Engineer: The target is a bacterial NAD-dependent protein deacetylase: MYQEFVDLLRQSSYCVVLTGAGVSTPSGIPDFRSPTGLYSKYPQEIFDIDYFYSSPASFYSFCKEVLLPMIDAQPNLVHEFLAWLEERGYVKVVITQNIDGLHQKAGSKDVVELHGNISRFKCDKCGKLYDHNWVRRELEKKAVPHCLCGGLIRPDIVFFKESLPWEAVNMAEMHSLSCDLMVVMGSSLVVYPAASFPILAKKNGAKLVIINNSETGLDFLCDLKIEKDLVEFCSQVWKMFQS

The starting design is a 94-residue minibinder: RKRRRFYRFFRENRERLSADERFVLILALLFAMMEIKEEAKERGGDEMTEEELEEFNELFNALMEVFGQIIKKGQSFSLSQMILIYEFMIEAFQ

Predicted complex (target, then binder):
Amino acid sequence: MYQEFVDLLRQSSYCVVLTGAGVSTPSGIPDFRSPTGLYSKYPQEIFDIDYFYSSPASFYSFCKEVLLPMIDAQPNLVHEFLAWLEERGYVKVVITQNIDGLHQKAGSKDVVELHGNISRFKCDKCGKLYDHNWVRRELEKKAVPHCLCGGLIRPDIVFFKESLPWEAVNMAEMHSLSCDLMVVMGSSLVVYPAASFPILAKKNGAKLVIINNSETGLDFLCDLKIEKDLVEFCSQVWKMFQS
Amino acid sequence: RKRRRFYRFFRENRERLSADERFVLILALLFAMMEIKEEAKERGGDEMTEEELEEFNELFNALMEVFGQIIKKGQSFSLSQMILIYEFMIEAFQ
């Protein structure tokens, strides 16, 4: 399976990688869909858009304790490997469901952010952008940050029950329909539209590789299924490229 | 062998699939049916072998089971989802 994956990468001229929460858990980023102890302190609807508007102070308490520290997380070997592959021309683009910015921190240049990025914030009324440092400073003074215009500040991420950004979805679809190889890493493929991208790739003649710890509903479509720890797998594959 | 992995997964998970998962499975099933037809076409005709026809019909039955779950749960589709289903259906059946 390692050599088969290396061969697919070397034969590809347009490889797209689709990533989910599983690539970032080794960096200490919790998988918010996983039943962990995280929700013993915070309600499960903490990421619902309606909850944000009804209880912004509660959201920002969660944000201070959980989301803002994610910005300080460091990339792991999986992020570094993907950036290395991009630099050598093996990976064209990373499409990510993650909001942690760790692909970019590892050096990836071409990243499509389906769910936005926690380092960016915006005003709900006037659209003015604020960085996370401004928000951190405001949260030292107030429970909820507000724009100079009086509008509520929100993170520039996609909450549950919110539409994904049109531009990011269109870019991801274009790459999916253009690639000759799609590699899915650390995604359970349970959320539309991200879960449709591997199908679009296969429909357009691409090879499909799925790398994760469990079965998915799309496993029967892939050319290679790998059920291994991502750090371990990427470490072994990286050694093969260097030999 | 594609259908055996799908049937096992579907039967083990059918009651806990989300609306998004059911929609994605429709597309995946339609694509698999289209793939069988393309393989037959590559042999120089549109006729499926007896084995291919059996597999095509079993994928179709799985597709009908997913639509049954959609009806049972009262699921609806967005316009963009309906357009994708329509496009895949045309290719799978024509």

How does it sit?

Analyst: All structures and outcomes here are computed predictions, plausible but unconfirmed by experiment. The target site runs from Val190 to around Leu221, so residues numbered below 100 are always the binder's. Binder helix 2 lies across it, with Asp20 and Phe23 at the target's Tyr192 loop, Val24, Leu27 and Ala28 on hydrophobic side chains, and Phe31 against Lys202, Lys203 and Leu221. Helix 1 places Phe6 on target Phe220 and Phe9 on the Glu215 to Gly217 loop. Helix 4 reaches Tyr192, Ile199 and Lys203.

Engineer: What does Phe9Leu/Asp20Glu do?

Analyst: It ranks far worse. Phe9 originally covers target Glu215, Thr216 and Gly217, while Asp20 hydrogen-bonds to the backbone of target Tyr192. Removing the ring and lengthening the acid could disturb both sites, but the candidate has no reliable pose, and neither replacement can be singled out.

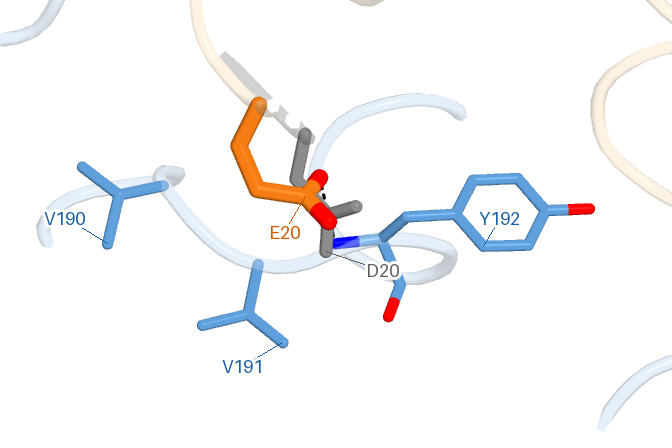
Asp20Glu is shown with the old side chain gray, the new one orange, and target Val190, Val191 and Tyr192 blue. Only one of the repeated predictions is pictured each time, with dashes for its possible hydrogen bonds; a bond that most other predictions lack is treated as absent in the text.

Engineer: And Phe9Val alone?

Analyst: Predicted affinity decreases. Valine's placement is uncertain, but a short, branched side chain probably cannot cover the target loop as a broad ring does.

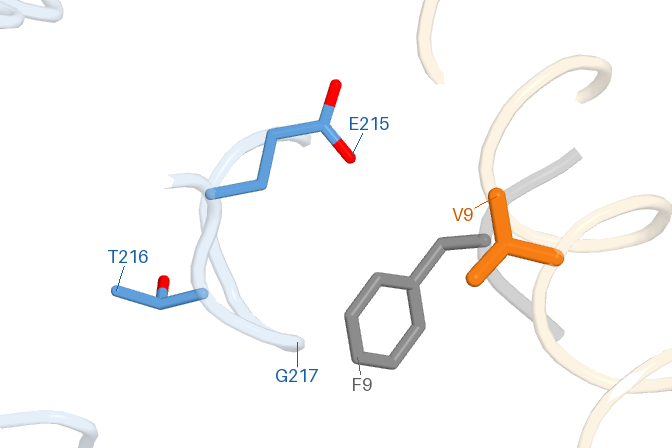
Phe9Val is shown with target Glu215, Thr216 and Gly217.

Engineer: What about Gln81Ile, in helix 4?

Analyst: It is a poorer predicted binder. Gln81 rests against target Tyr192, and a flexible polar side chain may suit that spot better than branched isoleucine. Without a dependable pose, that stays a guess.

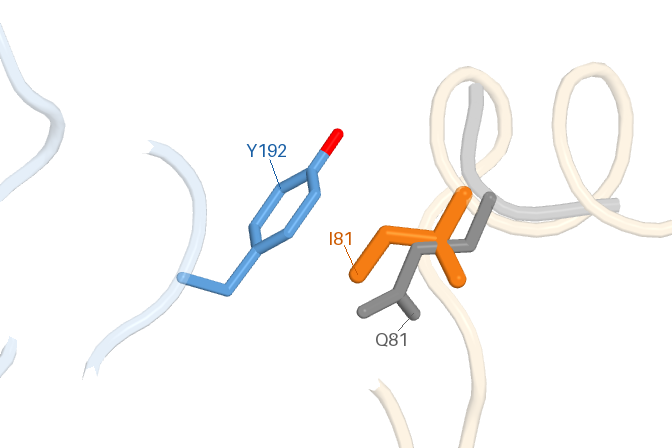
Gln81Ile appears beside target Tyr192.

Engineer: How does Asp20His/Leu84Arg fare?

Analyst: It ranks worse. Asp20 bonds to target Tyr192, which Leu84 only grazes. Two bulkier residues might crowd that tyrosine or break the bond, though neither can be placed with confidence.

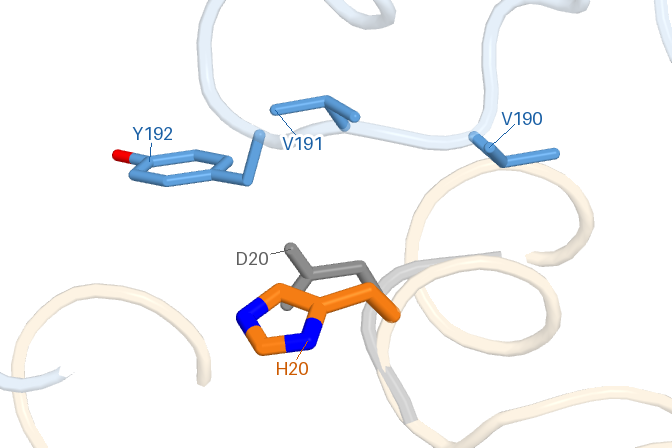
Asp20His is drawn with target Val190, Val191 and Tyr192.

Engineer: What happens with Phe31Leu?

Analyst: Predicted affinity increases greatly, and this becomes the parent sequence. Leucine keeps the ring's contacts with target Lys202, Lys203 and Leu221 and adds Ile199, while binder Met34 now meets Lys203. The smaller hydrophobic side chain probably lets helix 2 settle more snugly against the target helix, whose lysines offer long nonpolar stems.

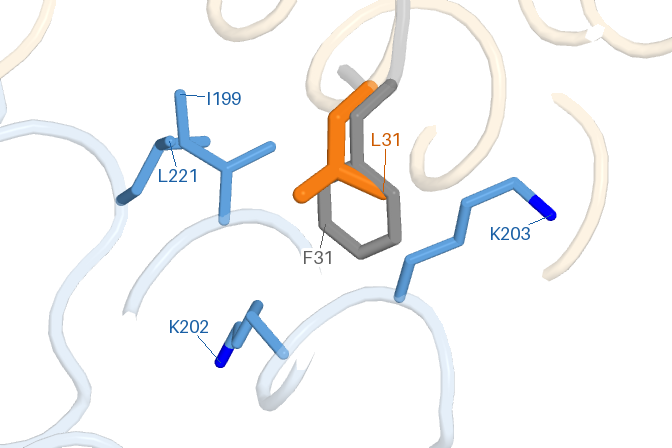
Phe31Leu appears among target Ile199, Lys202, Lys203 and Leu221.

Engineer: And Val24His on that parent?

Analyst: The candidate ranks worse. Valine sits against target Ala195 and Leu218. Histidine keeps Ala195 and reaches Tyr192, Ser196 and Ile199, but leaves Leu218. Despite its wider reach, a polar ring seems less suited to this hydrophobic spot.

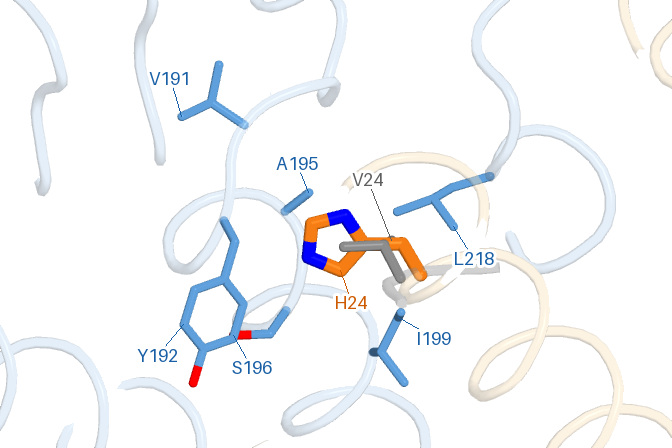
Val24His is shown with target Val191, Tyr192, Ala195, Ser196, Ile199 and Leu218.

Engineer: What about Glu12Arg/Glu38Arg?

Analyst: It is a better predicted binder, and both replacements carry forward. Neither glutamate has a stable target contact in the parent. Arg12 forms a salt bridge with target Glu215, and Arg38 hydrogen-bonds to the backbone of target Lys203, although it also nears that lysine's positive charge. Binder Leu31 loses Leu221. Either new bond could account for the gain.

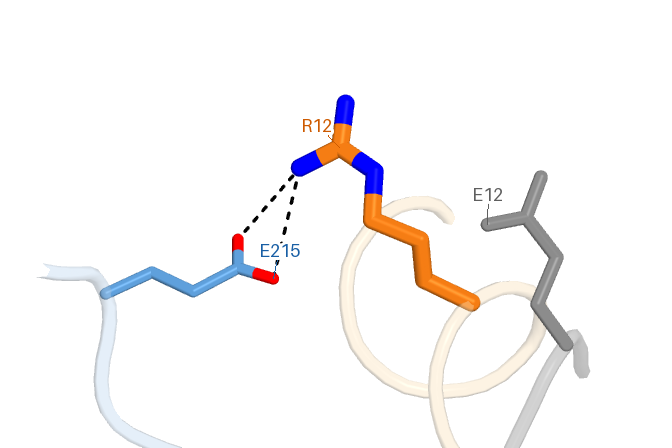
Glu12Arg appears beside target Glu215.

Engineer: How does Phe9Leu/Ser80Glu compare?

Analyst: Predicted affinity decreases. Leu9 only brushes target Glu215, where phenylalanine covers the loop, and position 80 grazes Tyr192 either way. The Arg12 salt bridge goes, as do Arg5's contacts with target Asp219 and Phe220. New contacts from binder Lys2, Leu31 and Ala32 apparently do not compensate. Uncovering the loop is the likelier cause, though it is not isolated.

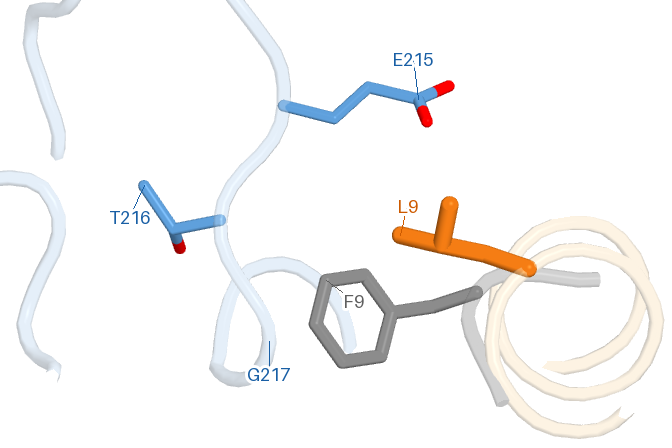
Phe9Leu is drawn with target Glu215, Thr216 and Gly217.

Engineer: And Phe23Leu/Phe88Leu?

Analyst: That ranks worse. Leu23 still lies against target Tyr192. Phe88 spans target Ile199, Leu200 and Lys203, whereas Leu88 retains only Lys203, which suggests that helix 4 needs the ring's reach to cover this hydrophobic patch.

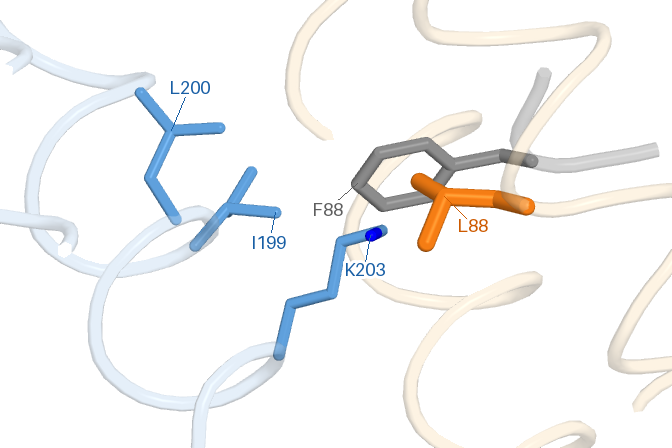
Phe88Leu is shown with target Ile199, Leu200 and Lys203.

Engineer: What does Glu39Ala/Ser80Ala do?

Analyst: It ranks better and becomes the parent sequence. The contacts do not explain why: position 39 has no lasting target partner and position 80 skims Tyr192, both before and after. Alanine's preference for helices may help.

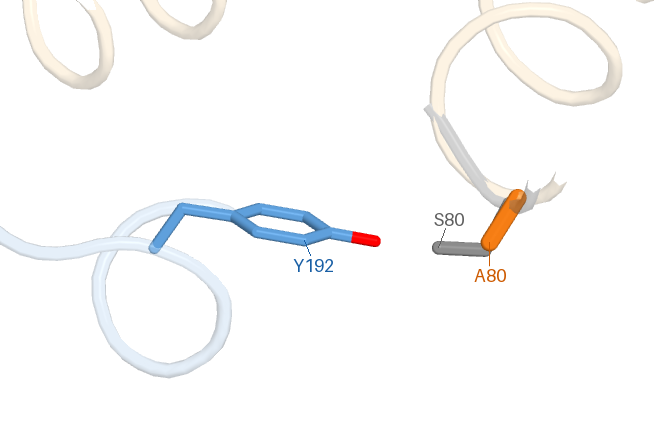
Ser80Ala appears beside target Tyr192.

Engineer: What about Phe6Leu/Phe9Tyr?

Analyst: This candidate is a poorer predicted binder. Tyr9 keeps the loop contacts and Leu6 still meets target Phe220. However, binder Leu25 loses Gly217, and Leu29 loses Phe220 as Ala32 gains it, hinting at a less favorable seating of helix 2.

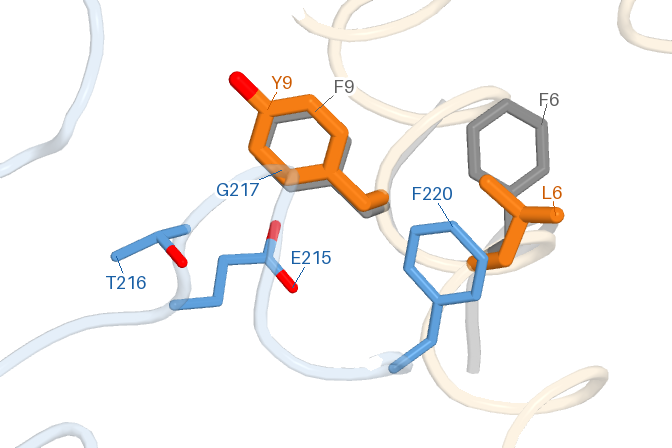
Phe6Leu/Phe9Tyr is drawn with target Glu215, Thr216, Gly217 and Phe220.

Engineer: And Phe6Leu by itself?

Analyst: Predicted affinity decreases sharply. Leucine still touches target Phe220, but the same changes appear at binder Leu25, Leu29 and Ala32, so this replacement suffices to produce them. Phe6 may both provide aromatic packing and support helix 2. The contacts do not show why the loss is milder alongside Tyr9.

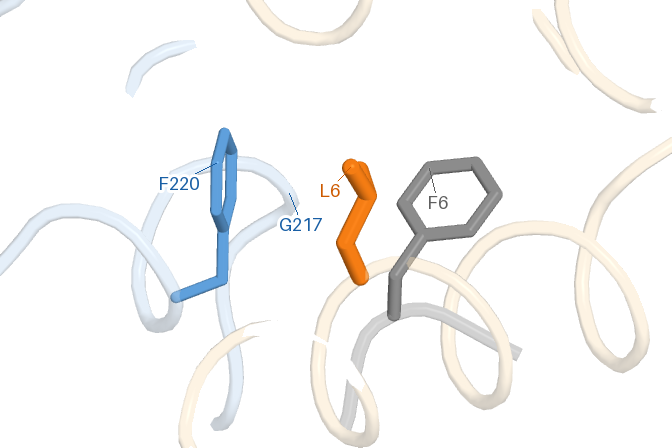
Phe6Leu is shown with target Gly217 and Phe220.

Engineer: How does Phe9Tyr/Lys41Arg fare?

Analyst: It ranks about the same, so the parent sequence stays. Tyrosine covers target Glu215, Thr216 and Gly217 as phenylalanine does, and neither residue at position 41 steadily touches the target. The loop appears to accept either ring.

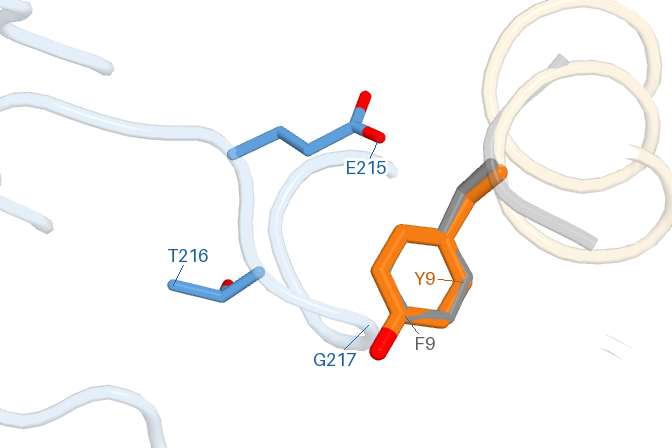
Phe9Tyr appears with target Glu215, Thr216 and Gly217.

Engineer: What happens with Val24His/Leu25Ile?

Analyst: It ranks worse. Histidine again trades target Leu218 for Tyr192, Ser196 and Ile199, now with a hydrogen bond to the Ser196 backbone. Ile25 scarcely reaches target Gly217, where leucine rests, and binder Arg5 loses Phe220. The added bond seemingly cannot repay the lost packing.

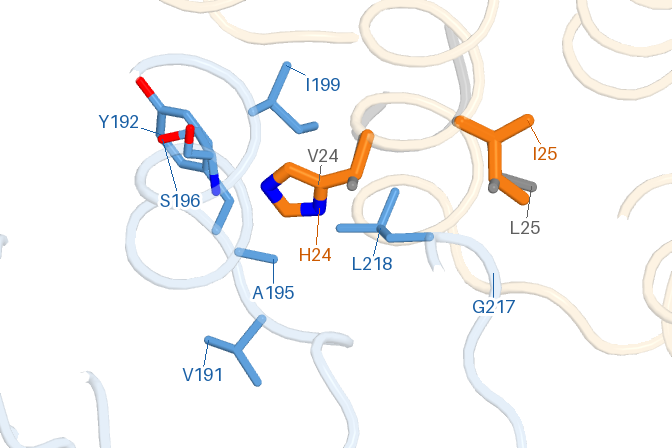
Val24His/Leu25Ile is shown with target residues including Tyr192, Ala195, Ser196, Ile199, Gly217 and Leu218.

Engineer: And Phe6Leu/Ala32Phe?

Analyst: It is a far poorer predicted binder. Phe32 presses against target Phe220 and Leu221, which alanine hardly reaches, and Leu6 stays on Phe220. Binder Lys2 and Val24 gain contacts, but Phe9 loses Glu215 and Thr216, and the Arg12 salt bridge breaks. Phe6Leu is already very costly alone, so this shows only that a ring at position 32 does not rescue it.

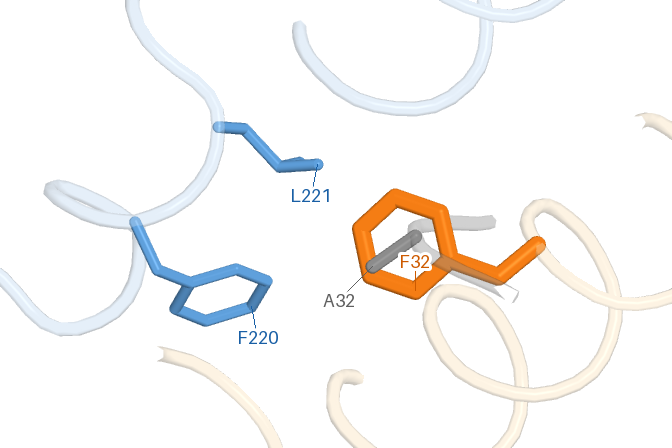
Ala32Phe is drawn with target Phe220 and Leu221.

Engineer: What about Phe6Leu/Phe9Asn?

Analyst: Predicted affinity decreases. Leu6 touches target Asp219 as well as Phe220, but Asn9 gives up the loop except for a glancing contact with Glu215. The Arg12 salt bridge disappears, and binder Arg3 takes over from Lys2 and Arg5 at Phe220, suggesting that helix 1 shifts. Why this costs less than Phe6Leu alone is unclear.

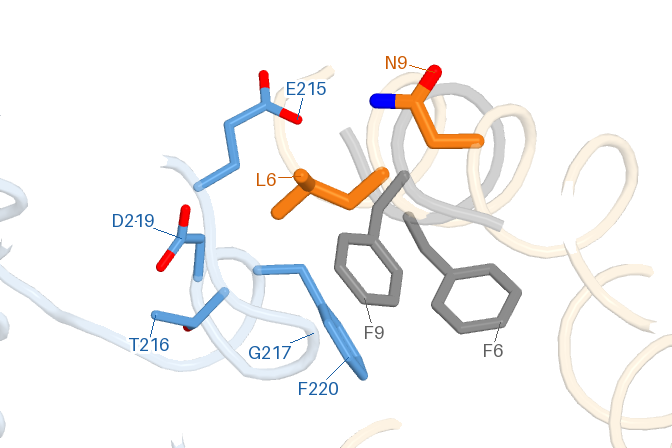
Phe6Leu/Phe9Asn appears with target Glu215, Thr216, Gly217, Asp219 and Phe220.

Engineer: How does Leu29Phe/Gln81Tyr compare?

Analyst: It ranks far worse. In the parent, Leu29 meets target Phe220 and Gln81 meets Tyr192. Larger rings might crowd either site, but the candidate lacks a trustworthy pose, and the two effects cannot be separated.

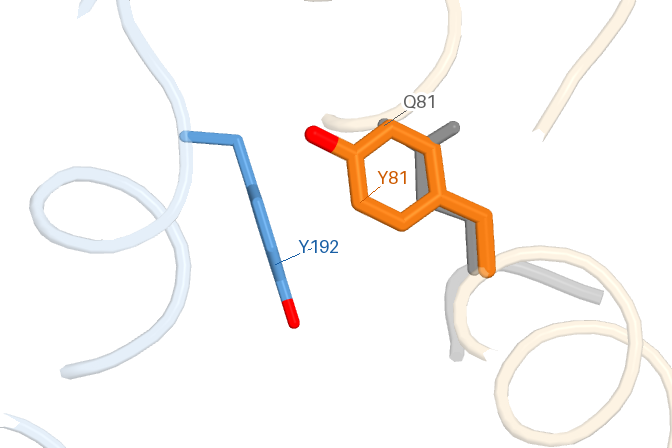
Gln81Tyr is shown beside target Tyr192.

Engineer: Which design is best overall?

Analyst: The one carrying Glu12Arg/Phe31Leu/Glu38Arg/Glu39Ala/Ser80Ala. It ranks far better than the start, with a confidently predicted interface. Its sequence is: RKRRRFYRFFRRNRERLSADERFVLILALLLAMMEIKRAAKERGGDEMTEEELEEFNELFNALMEVFGQIIKKGQSFSLAQMILIYEFMIEAFQ

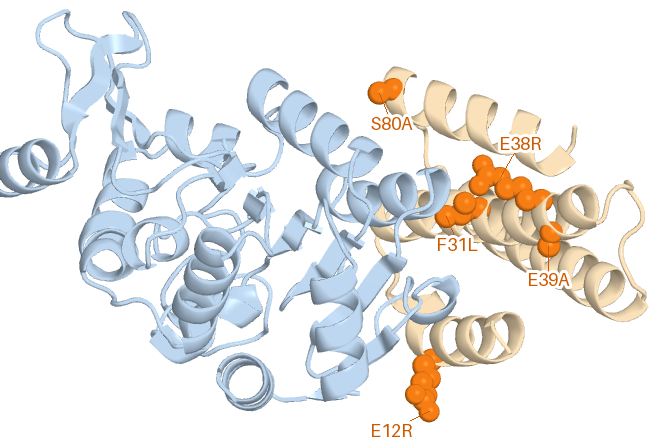
The whole final complex shows the target in pale blue and the binder in pale orange, with side chains that differ from the start as orange spheres.

Engineer: So what does this target want from a binder?

Analyst: On helix 1, the predictions favor phenylalanine at position 6 against target Phe220, and phenylalanine or tyrosine at 9 over the Glu215 to Gly217 loop. On helix 2 they favor aliphatic side chains: Val24 at target Ala195 and Leu218, and Leu31 at Ile199, Lys202 and Lys203, the one gain traceable to a single replacement. Gln81 is preferred to isoleucine beside target Tyr192.

Paired replacements give less certain support to Phe88 across target Ile199 and Leu200, Asp20 at the Tyr192 backbone, Arg12 opposite Glu215, Arg38 at the Lys203 backbone, and alanines at binder positions 39 and 80.

The predictions argue against removing the rings at 6 and 9, putting histidine at 24 and, more tentatively, adding bulk around target Tyr192. Extra contacts do not by themselves increase predicted affinity, particularly when existing packing is lost to make them.